Biochemist: The target is the rRNA-processing protein EFG1 from Rhizopus, possibly just one domain of it: MAFVNQQQQQQQRQGGFKRKRNNNAEVPESSSKIKKRIRDINRTLNKKNKDTLSAQAIIELKRKLRTLQYELGERVIDDKEQKMATKYHAVKHFERKKTERKINQIEKQLKEENDSEKKRELQVKLEEFKLNMLYIRNYPKTVPYVSLYPKDNENDEKSVARKQRILQEIKTALEKGDKSLREFTKSYRDKYREKLIKQGIIIIEPLAEDEEQQQQQEEGKEDEDDFFEK

The starting binder is a nanobody: QVQLVESGGGLVQAGGSLRLSCAASGSPLSLYSTGWYRQAPGKQRELVAAITVFGRPIYADSVKGRFTLSRDNAKNTVYLQMNSLKPEDTAVYYCNVLLFGSYWGQGTQVTVSS

Predicted complex (target, then binder):
Amino acid sequence: MAFVNQQQQQQQRQGGFKRKRNNNAEVPESSSKIKKRIRDINRTLNKKNKDTLSAQAIIELKRKLRTLQYELGERVIDDKEQKMATKYHAVKHFERKKTERKINQIEKQLKEENDSEKKRELQVKLEEFKLNMLYIRNYPKTVPYVSLYPKDNENDEKSVARKQRILQEIKTALEKGDKSLREFTKSYRDKYREKLIKQGIIIIEPLAEDEEQQQQQEEGKEDEDDFFEK
Amino acid sequence: QVQLVESGGGLVQAGGSLRLSCAASGSPLSLYSTGWYRQAPGKQRELVAAITVFGRPIYADSVKGRFTLSRDNAKNTVYLQMNSLKPEDTAVYYCNVLLFGSYWGQGTQVTVSS
Repeated sequence: MAFVNQQQQQQQRQGGFKRKRNNNAEVPESSSKIKKRIRDINRTLNKKNKDTLSAQAIIELKRKLRTLQYELGERVIDDKEQKMATKYHAVKHFERKKTERKINQIEKQLKEENDSEKKRELQVKLEEFKLNMLYIRNYPKTVPYVSLYPKDNENDEKSVARKQRILQEIKTALEKGDKSLREFTKSYRDKYREKLIKQGIIIIEPLAEDEEQQQQQEEGKEDEDDFFEK
Repeated sequence: QVQLVESGGGLVQAGGSLRLSCAASGSPLSLYSTGWYRQAPGKQRELVAAITVFGRPIYADSVKGRFTLSRDNAKNTVYLQMNSLKPEDTAVYYCNVLLFGSYWGQGTQVTVSS
């Protein structure tokens, strides 16, 4: 059986879910442990006896440093996404179940309904709940969730605007196809990464192969500050 | 919430045309399914035409081929173009959002004389 390559982290498997077969990087380490390894390499590169290291050894240490810096950035973003998932798990679960139940109920009623007017009303309701399901399933993982079915009728204008914007973005991506919807989800992670780099929270030395990601972040940067405001 | 205002009603002879407008504020109409309803004297309010959140129009059988629904997202307005009007189309016409509806407004009167 062919192994799944860890280089496919964007399209095949997120993070290290199926990469436990790699001995040296088999398990993604915590951000704390990655930070310790970075400090150790920096200490080695800054010692007075650097002359005991070959030029090749220095190059290899610098390459490892860049790899660890990239991995640290990914763990920081993963930690943010997990924090948001934990915080909003219950409300998203309830809203998904509610929306799913409504869809199933309407689909069953459509099969049994003979009145043309009632069928038309049911068809309209079905499409709205299907959009609601797409919102719940595709809501950006780095952004605080805004409830579709608020209990207490709270209407924070900033949250309502965020909900409307994300709904419109999902609708637009859906019209362009499934690939565009996956790209929509990734774009919010990329925007958050660029925000952290800009703030100095993540330090990743740019490499030629990474300039394409930087260009994509520049194109979508203008709205991201509203979404990531604490 | 979304607020809706109907307009464009009037008196017209059978066979004539009218265009009704439903202007919205407070929220983009593209995020809702929007429908036109009508209520004739002594009858229940009925759905005449709706445009779904995905942009698919739906018509009552009594108006198919005569009425056309459209949406202008830039103006945040839904239109009902009514052609080949019949005296049976006489009613107060209302617009509303279907799943998360607002209060019913005053509506706009359409009167079709023979």

How does it sit, numbering each chain sequentially rather than by an antibody scheme?

Structural biologist: It lies against helices. In the binder's CDR2, Thr52, Val53 and Phe54 cover a patch including target Val124, Glu127 and Leu131. CDR1 reaches target Gln164 and Gln168, while the framework meets target Glu117 and Arg120. All structures and binding changes here are computed predictions, not measurements.

Biochemist: Each candidate is built on the best design so far, the parent. F100N replaces a binder phenylalanine that only grazes target Glu128. Does it hurt or help?

Structural biologist: It helps predicted binding and is carried forward. Asn100 makes no lasting target contact, so the contacts don't explain the gain.

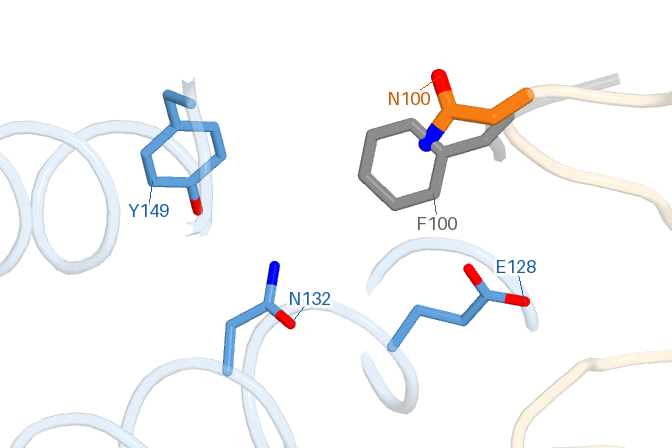
F100N, with the old side chain gray, the new one orange, and target Glu128, Asn132 and Tyr149 blue. Only one of the repeated predictions is pictured each time, with dashes for its possible hydrogen bonds; the text goes by what most predictions agree on, which may be fewer bonds.

Biochemist: Binder Val53 rests against target Glu127, Glu128 and Leu131, and its backbone hydrogen-bonds to Lys171. Is V53T favourable or unfavourable?

Structural biologist: Strongly unfavourable in the prediction, with no reliable pose. Threonine is about valine's size, so its hydroxyl probably suits this spot less than a methyl does.

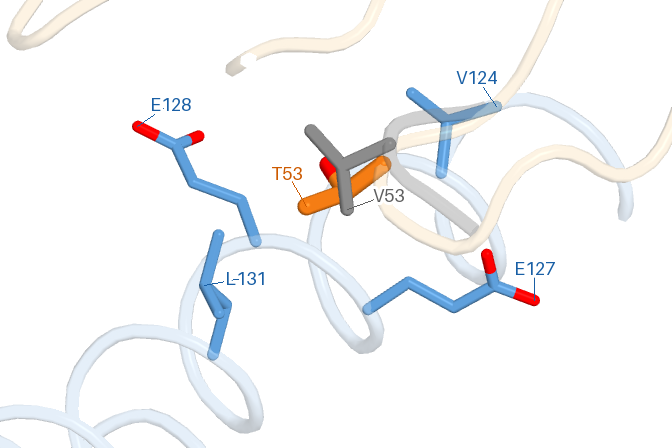
V53T beside target Val124, Glu127, Glu128 and Leu131.

Biochemist: With V53L at that same position, how does the binder compare with the parent?

Structural biologist: It is predicted to bind worse and cannot be placed with confidence. Leucine is also nonpolar, which suggests that size and shape matter too.

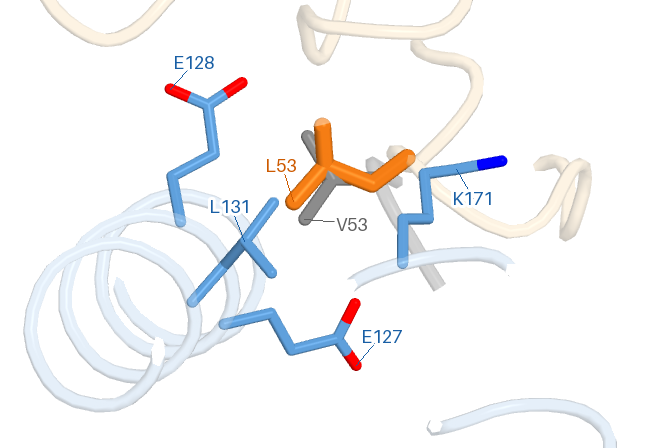
V53L beside target Glu127, Glu128, Leu131 and Lys171.

Biochemist: Binder Arg56 in CDR2 forms a salt bridge with target Glu127. Would you keep R56F or drop it?

Structural biologist: Drop it; predicted binding suffers badly. No trustworthy pose emerges, but phenylalanine cannot pair with a carboxylate, a likely cause.

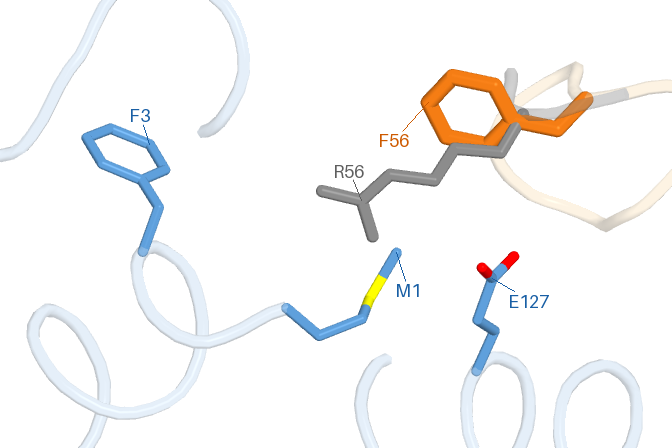
R56F with target Met1, Phe3 and Glu127.

Biochemist: Binder Ser27 in CDR1 hydrogen-bonds to target Gln164. Does S27R hurt or help?

Structural biologist: It helps modelled binding and joins the parent. The reason is unclear, since Arg27 sits near target Lys163, another positive charge. Elsewhere, binder Leu47 gains contact with target Arg120, while binder Leu99 leaves target Glu128.

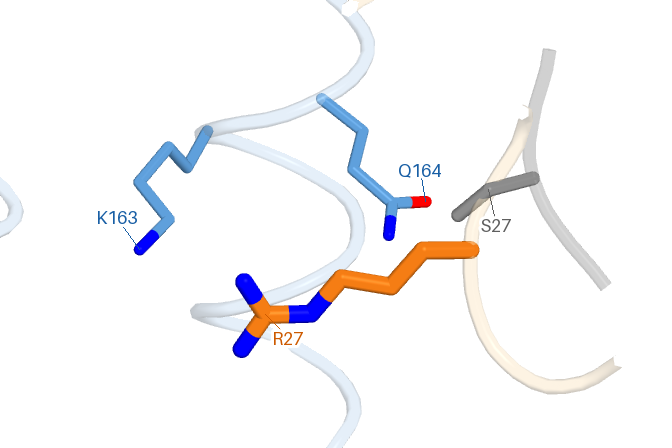
S27R near target Lys163 and Gln164.

Biochemist: Binder Phe54 lies against target Glu127, Lys130, Leu131 and Leu134, while Leu98 in CDR3 skims target Val124 and Glu128. Is F54D with L98P favourable or unfavourable?

Structural biologist: Very unfavourable for predicted binding, and the pose is uncertain. Aspartate may fit poorly against the leucines, or proline may distort CDR3; this candidate cannot separate the two.

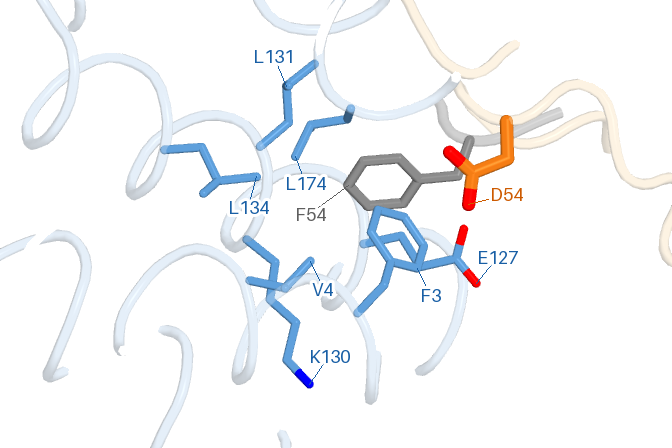
F54D laid onto the parent's pose, among target residues including Glu127, Lys130, Leu131, Leu134 and Leu174.

Biochemist: Binder Ile58 in CDR2 leans on target Arg120. How does I58L compare with the parent?

Structural biologist: It is predicted to bind better and becomes the parent. Leu58 still touches Arg120, though binder Leu47 and Asp61 lose their contacts with it. Binder Leu99 gains target Lys125 and Glu128, so the different branching may subtly reseat the nanobody.

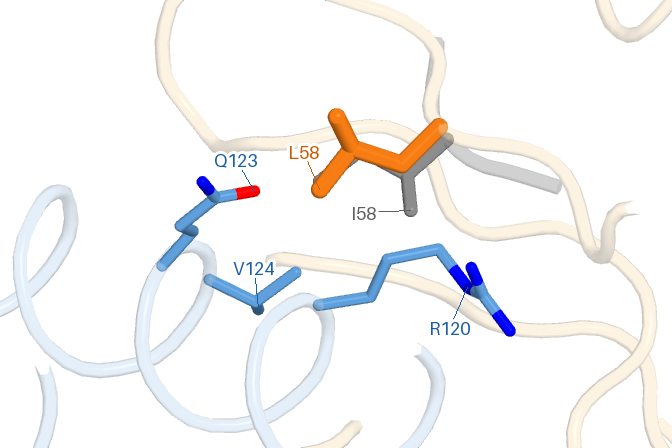
I58L beside target Arg120, Gln123 and Val124.

Biochemist: Binder Ser33 in CDR1 touches target Val124 and Glu128, hydrogen-bonding to the latter through backbone and side chain. Keep S33L or drop it?

Structural biologist: Drop it; computed binding falls sharply, with no dependable pose. Leucine removes the hydroxyl and probably crowds a close approach to the helix.

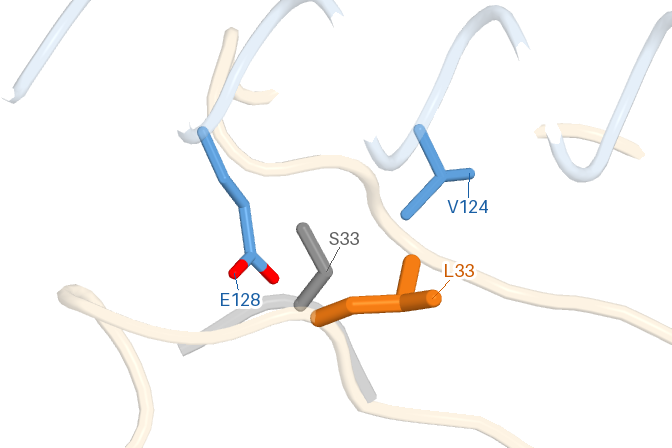
S33L laid onto the parent's pose, with target Val124 and Glu128.

Biochemist: R56K replaces the binder arginine paired with target Glu127. Does it hurt or help?

Structural biologist: It hurts predicted binding. Lys56 only brushes target Gln123 and Glu127, and the salt bridge is gone. Charge alone seems insufficient; arginine's reach and broad hydrogen-bonding tip probably matter.

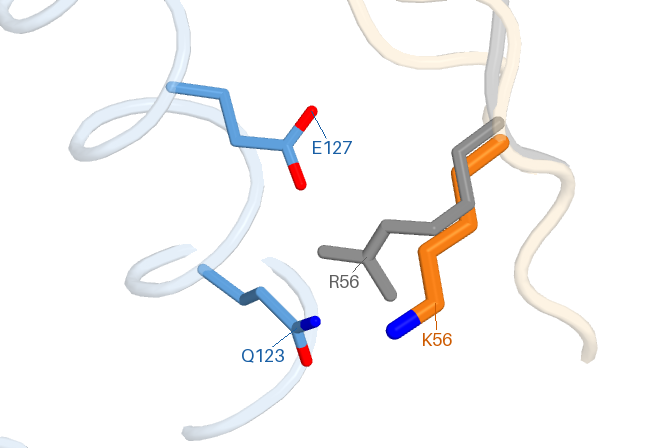
R56K near target Gln123 and Glu127.

Biochemist: Is V53W favourable or unfavourable, where the binder's valine meets target Glu127, Glu128 and Leu131?

Structural biologist: The prediction is heavily unfavourable and gives no convincing placement. Tryptophan is probably too bulky for the space valine fills.

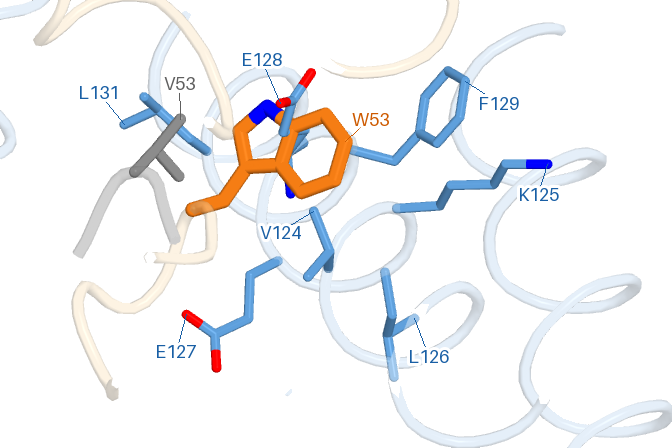
V53W laid onto the parent's pose, among target residues including Val124, Glu127, Glu128 and Leu131.

Biochemist: V53L comes up again, with the same valine contacts but a parent now carrying Arg27 and Leu58. How does it compare?

Structural biologist: It is predicted to bind far worse. Leu53 keeps valine's contacts and also presses against target Lys171, and binder Phe54 gains a backbone hydrogen bond to target Glu127. However, binder Arg56 loses its salt bridge, and binder Leu47 its backbone hydrogen bond to target Glu117. The longer side chain may shift the binder away from those partners.

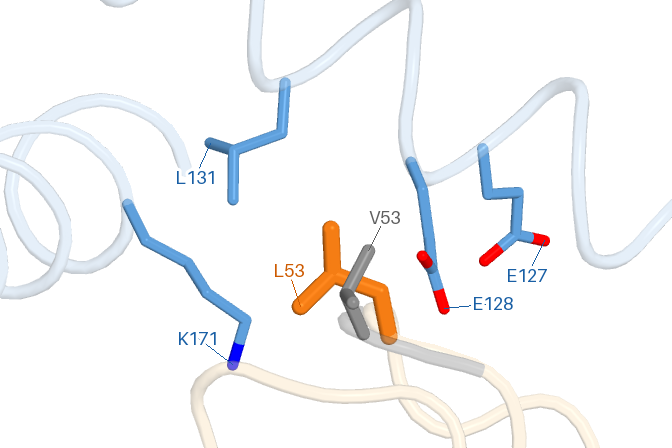
V53L with target Glu127, Glu128, Leu131 and Lys171.

Biochemist: Binder Leu58 rests on target Arg120. Would you keep L58K or drop it?

Structural biologist: Drop it; expected binding suffers greatly. Lys58 lies against target Val124 instead, perhaps repelled by Arg120. Binder Ser33 stops packing against target Glu128, and new contacts, including binder Asp61's restored salt bridge to target Arg120, apparently don't compensate.

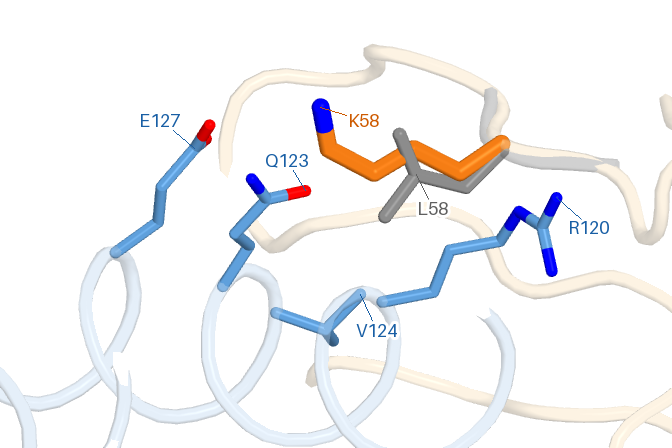
L58K beside target Arg120, Gln123, Val124 and Glu127.

Biochemist: Binder Leu31 in CDR1 contacts target Gln164 and Leu167, and binder Leu98 now contacts target Val124. Do L31V and L98N together hurt or help?

Structural biologist: They help predicted binding, and both carry forward. Val31 meets target Leu167 and Gln168, while Asn98 just grazes target Glu128. Binder Arg27 settles against target Gln164, and binder Leu47 and Asp61 regain target Arg120, though binder Ser33 loses its backbone hydrogen bond. The smaller valine may make room for Arg27, but neither replacement can be credited alone.

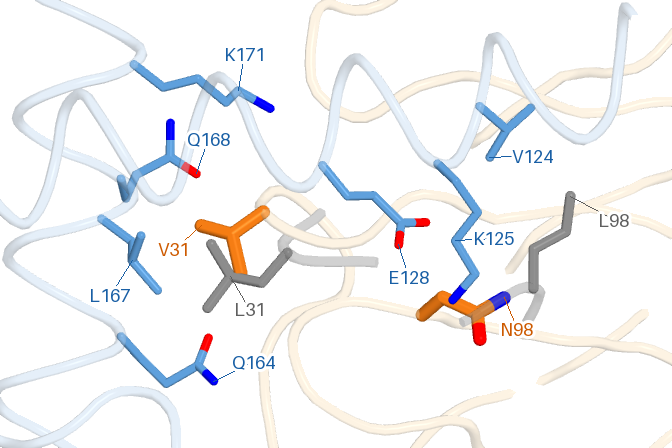
L31V and L98N among target residues including Val124, Glu128, Gln164, Leu167 and Gln168.

Biochemist: Binder Gly55 in CDR2 and Gly101 in CDR3 have no consistent target contact. Is G55D with G101P favourable or unfavourable?

Structural biologist: Favourable in the prediction, so both enter the parent. Asp55 forms a salt bridge with target Lys171, although it also approaches the like-charged Glu175. Pro101 has no regular partner but might stiffen CDR3. Either replacement could be responsible.

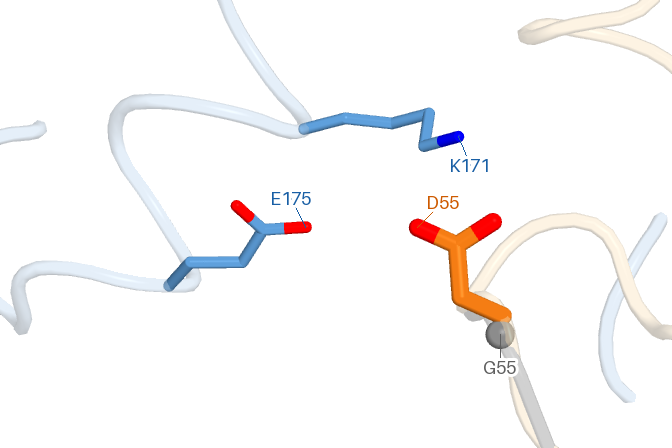
G55D near target Lys171 and Glu175.

Biochemist: Binder Arg27 now forms a salt bridge with target Glu157 and lies along Val160 and Gln164, while binder Thr34 in CDR1 has no stable target contact. How does R27S with T34V compare with the parent?

Structural biologist: It is predicted to bind comparably, so the parent stays. Ser27 hydrogen-bonds to target Gln164 again, and Val34 finds no steady partner. Arginine may be dispensable in this setting, unless Val34 offsets its loss.

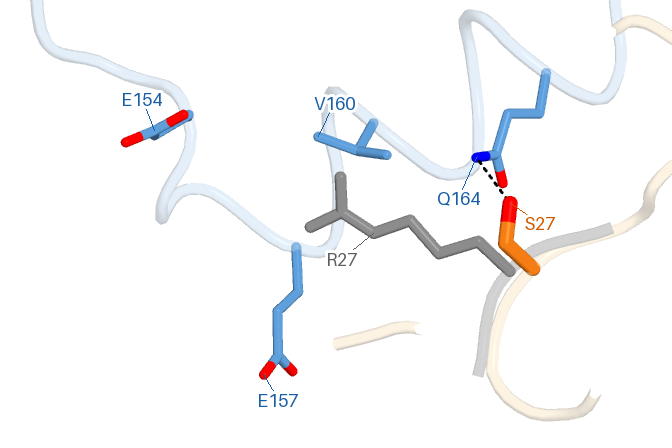
R27S with target Glu154, Glu157, Val160 and Gln164.

Biochemist: Which design comes out best overall?

Structural biologist: The one carrying S27R, L31V, G55D, I58L, L98N, F100N and G101P. It has a confidently modelled interface and is predicted to bind far better than the start. Its sequence is: QVQLVESGGGLVQAGGSLRLSCAASGRPLSVYSTGWYRQAPGKQRELVAAITVFDRPLYADSVKGRFTLSRDNAKNTVYLQMNSLKPEDTAVYYCNVNLNPSYWGQGTQVTVSS

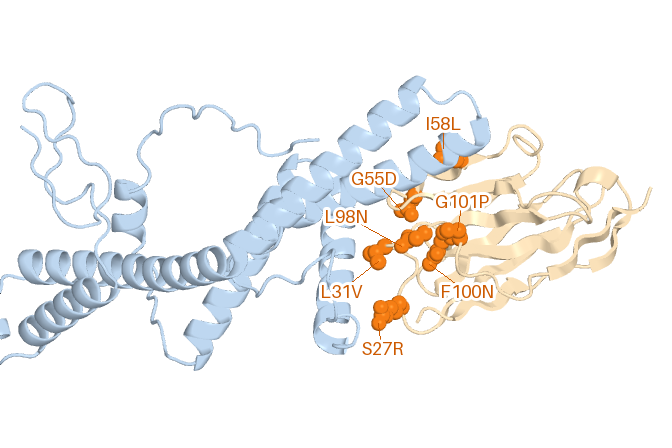
The final complex, with the target pale blue, the binder pale orange, and side chains that differ from the start as orange spheres.

Biochemist: So what does this target want from a binder?

Structural biologist: The predictions favour a closely fitted CDR2: compact, nonpolar Val53 against target Leu131, Arg56 reaching target Glu127, and leucine at binder position 58 against target Arg120. In CDR1, they favour small Ser33 hydrogen-bonding to target Glu128. Aromatic Phe54 on the binder covers the target's leucines, though its contribution is never isolated.

Around that core, the predictions favour binder Asn100, Val31 together with Asn98, and Asp55 together with Pro101, while position 27 seems to accept arginine or serine. They argue against polarity or extra bulk at binder position 53, leucine at 33, lysine or phenylalanine at 56, lysine at 58, and Asp54 combined with Pro98.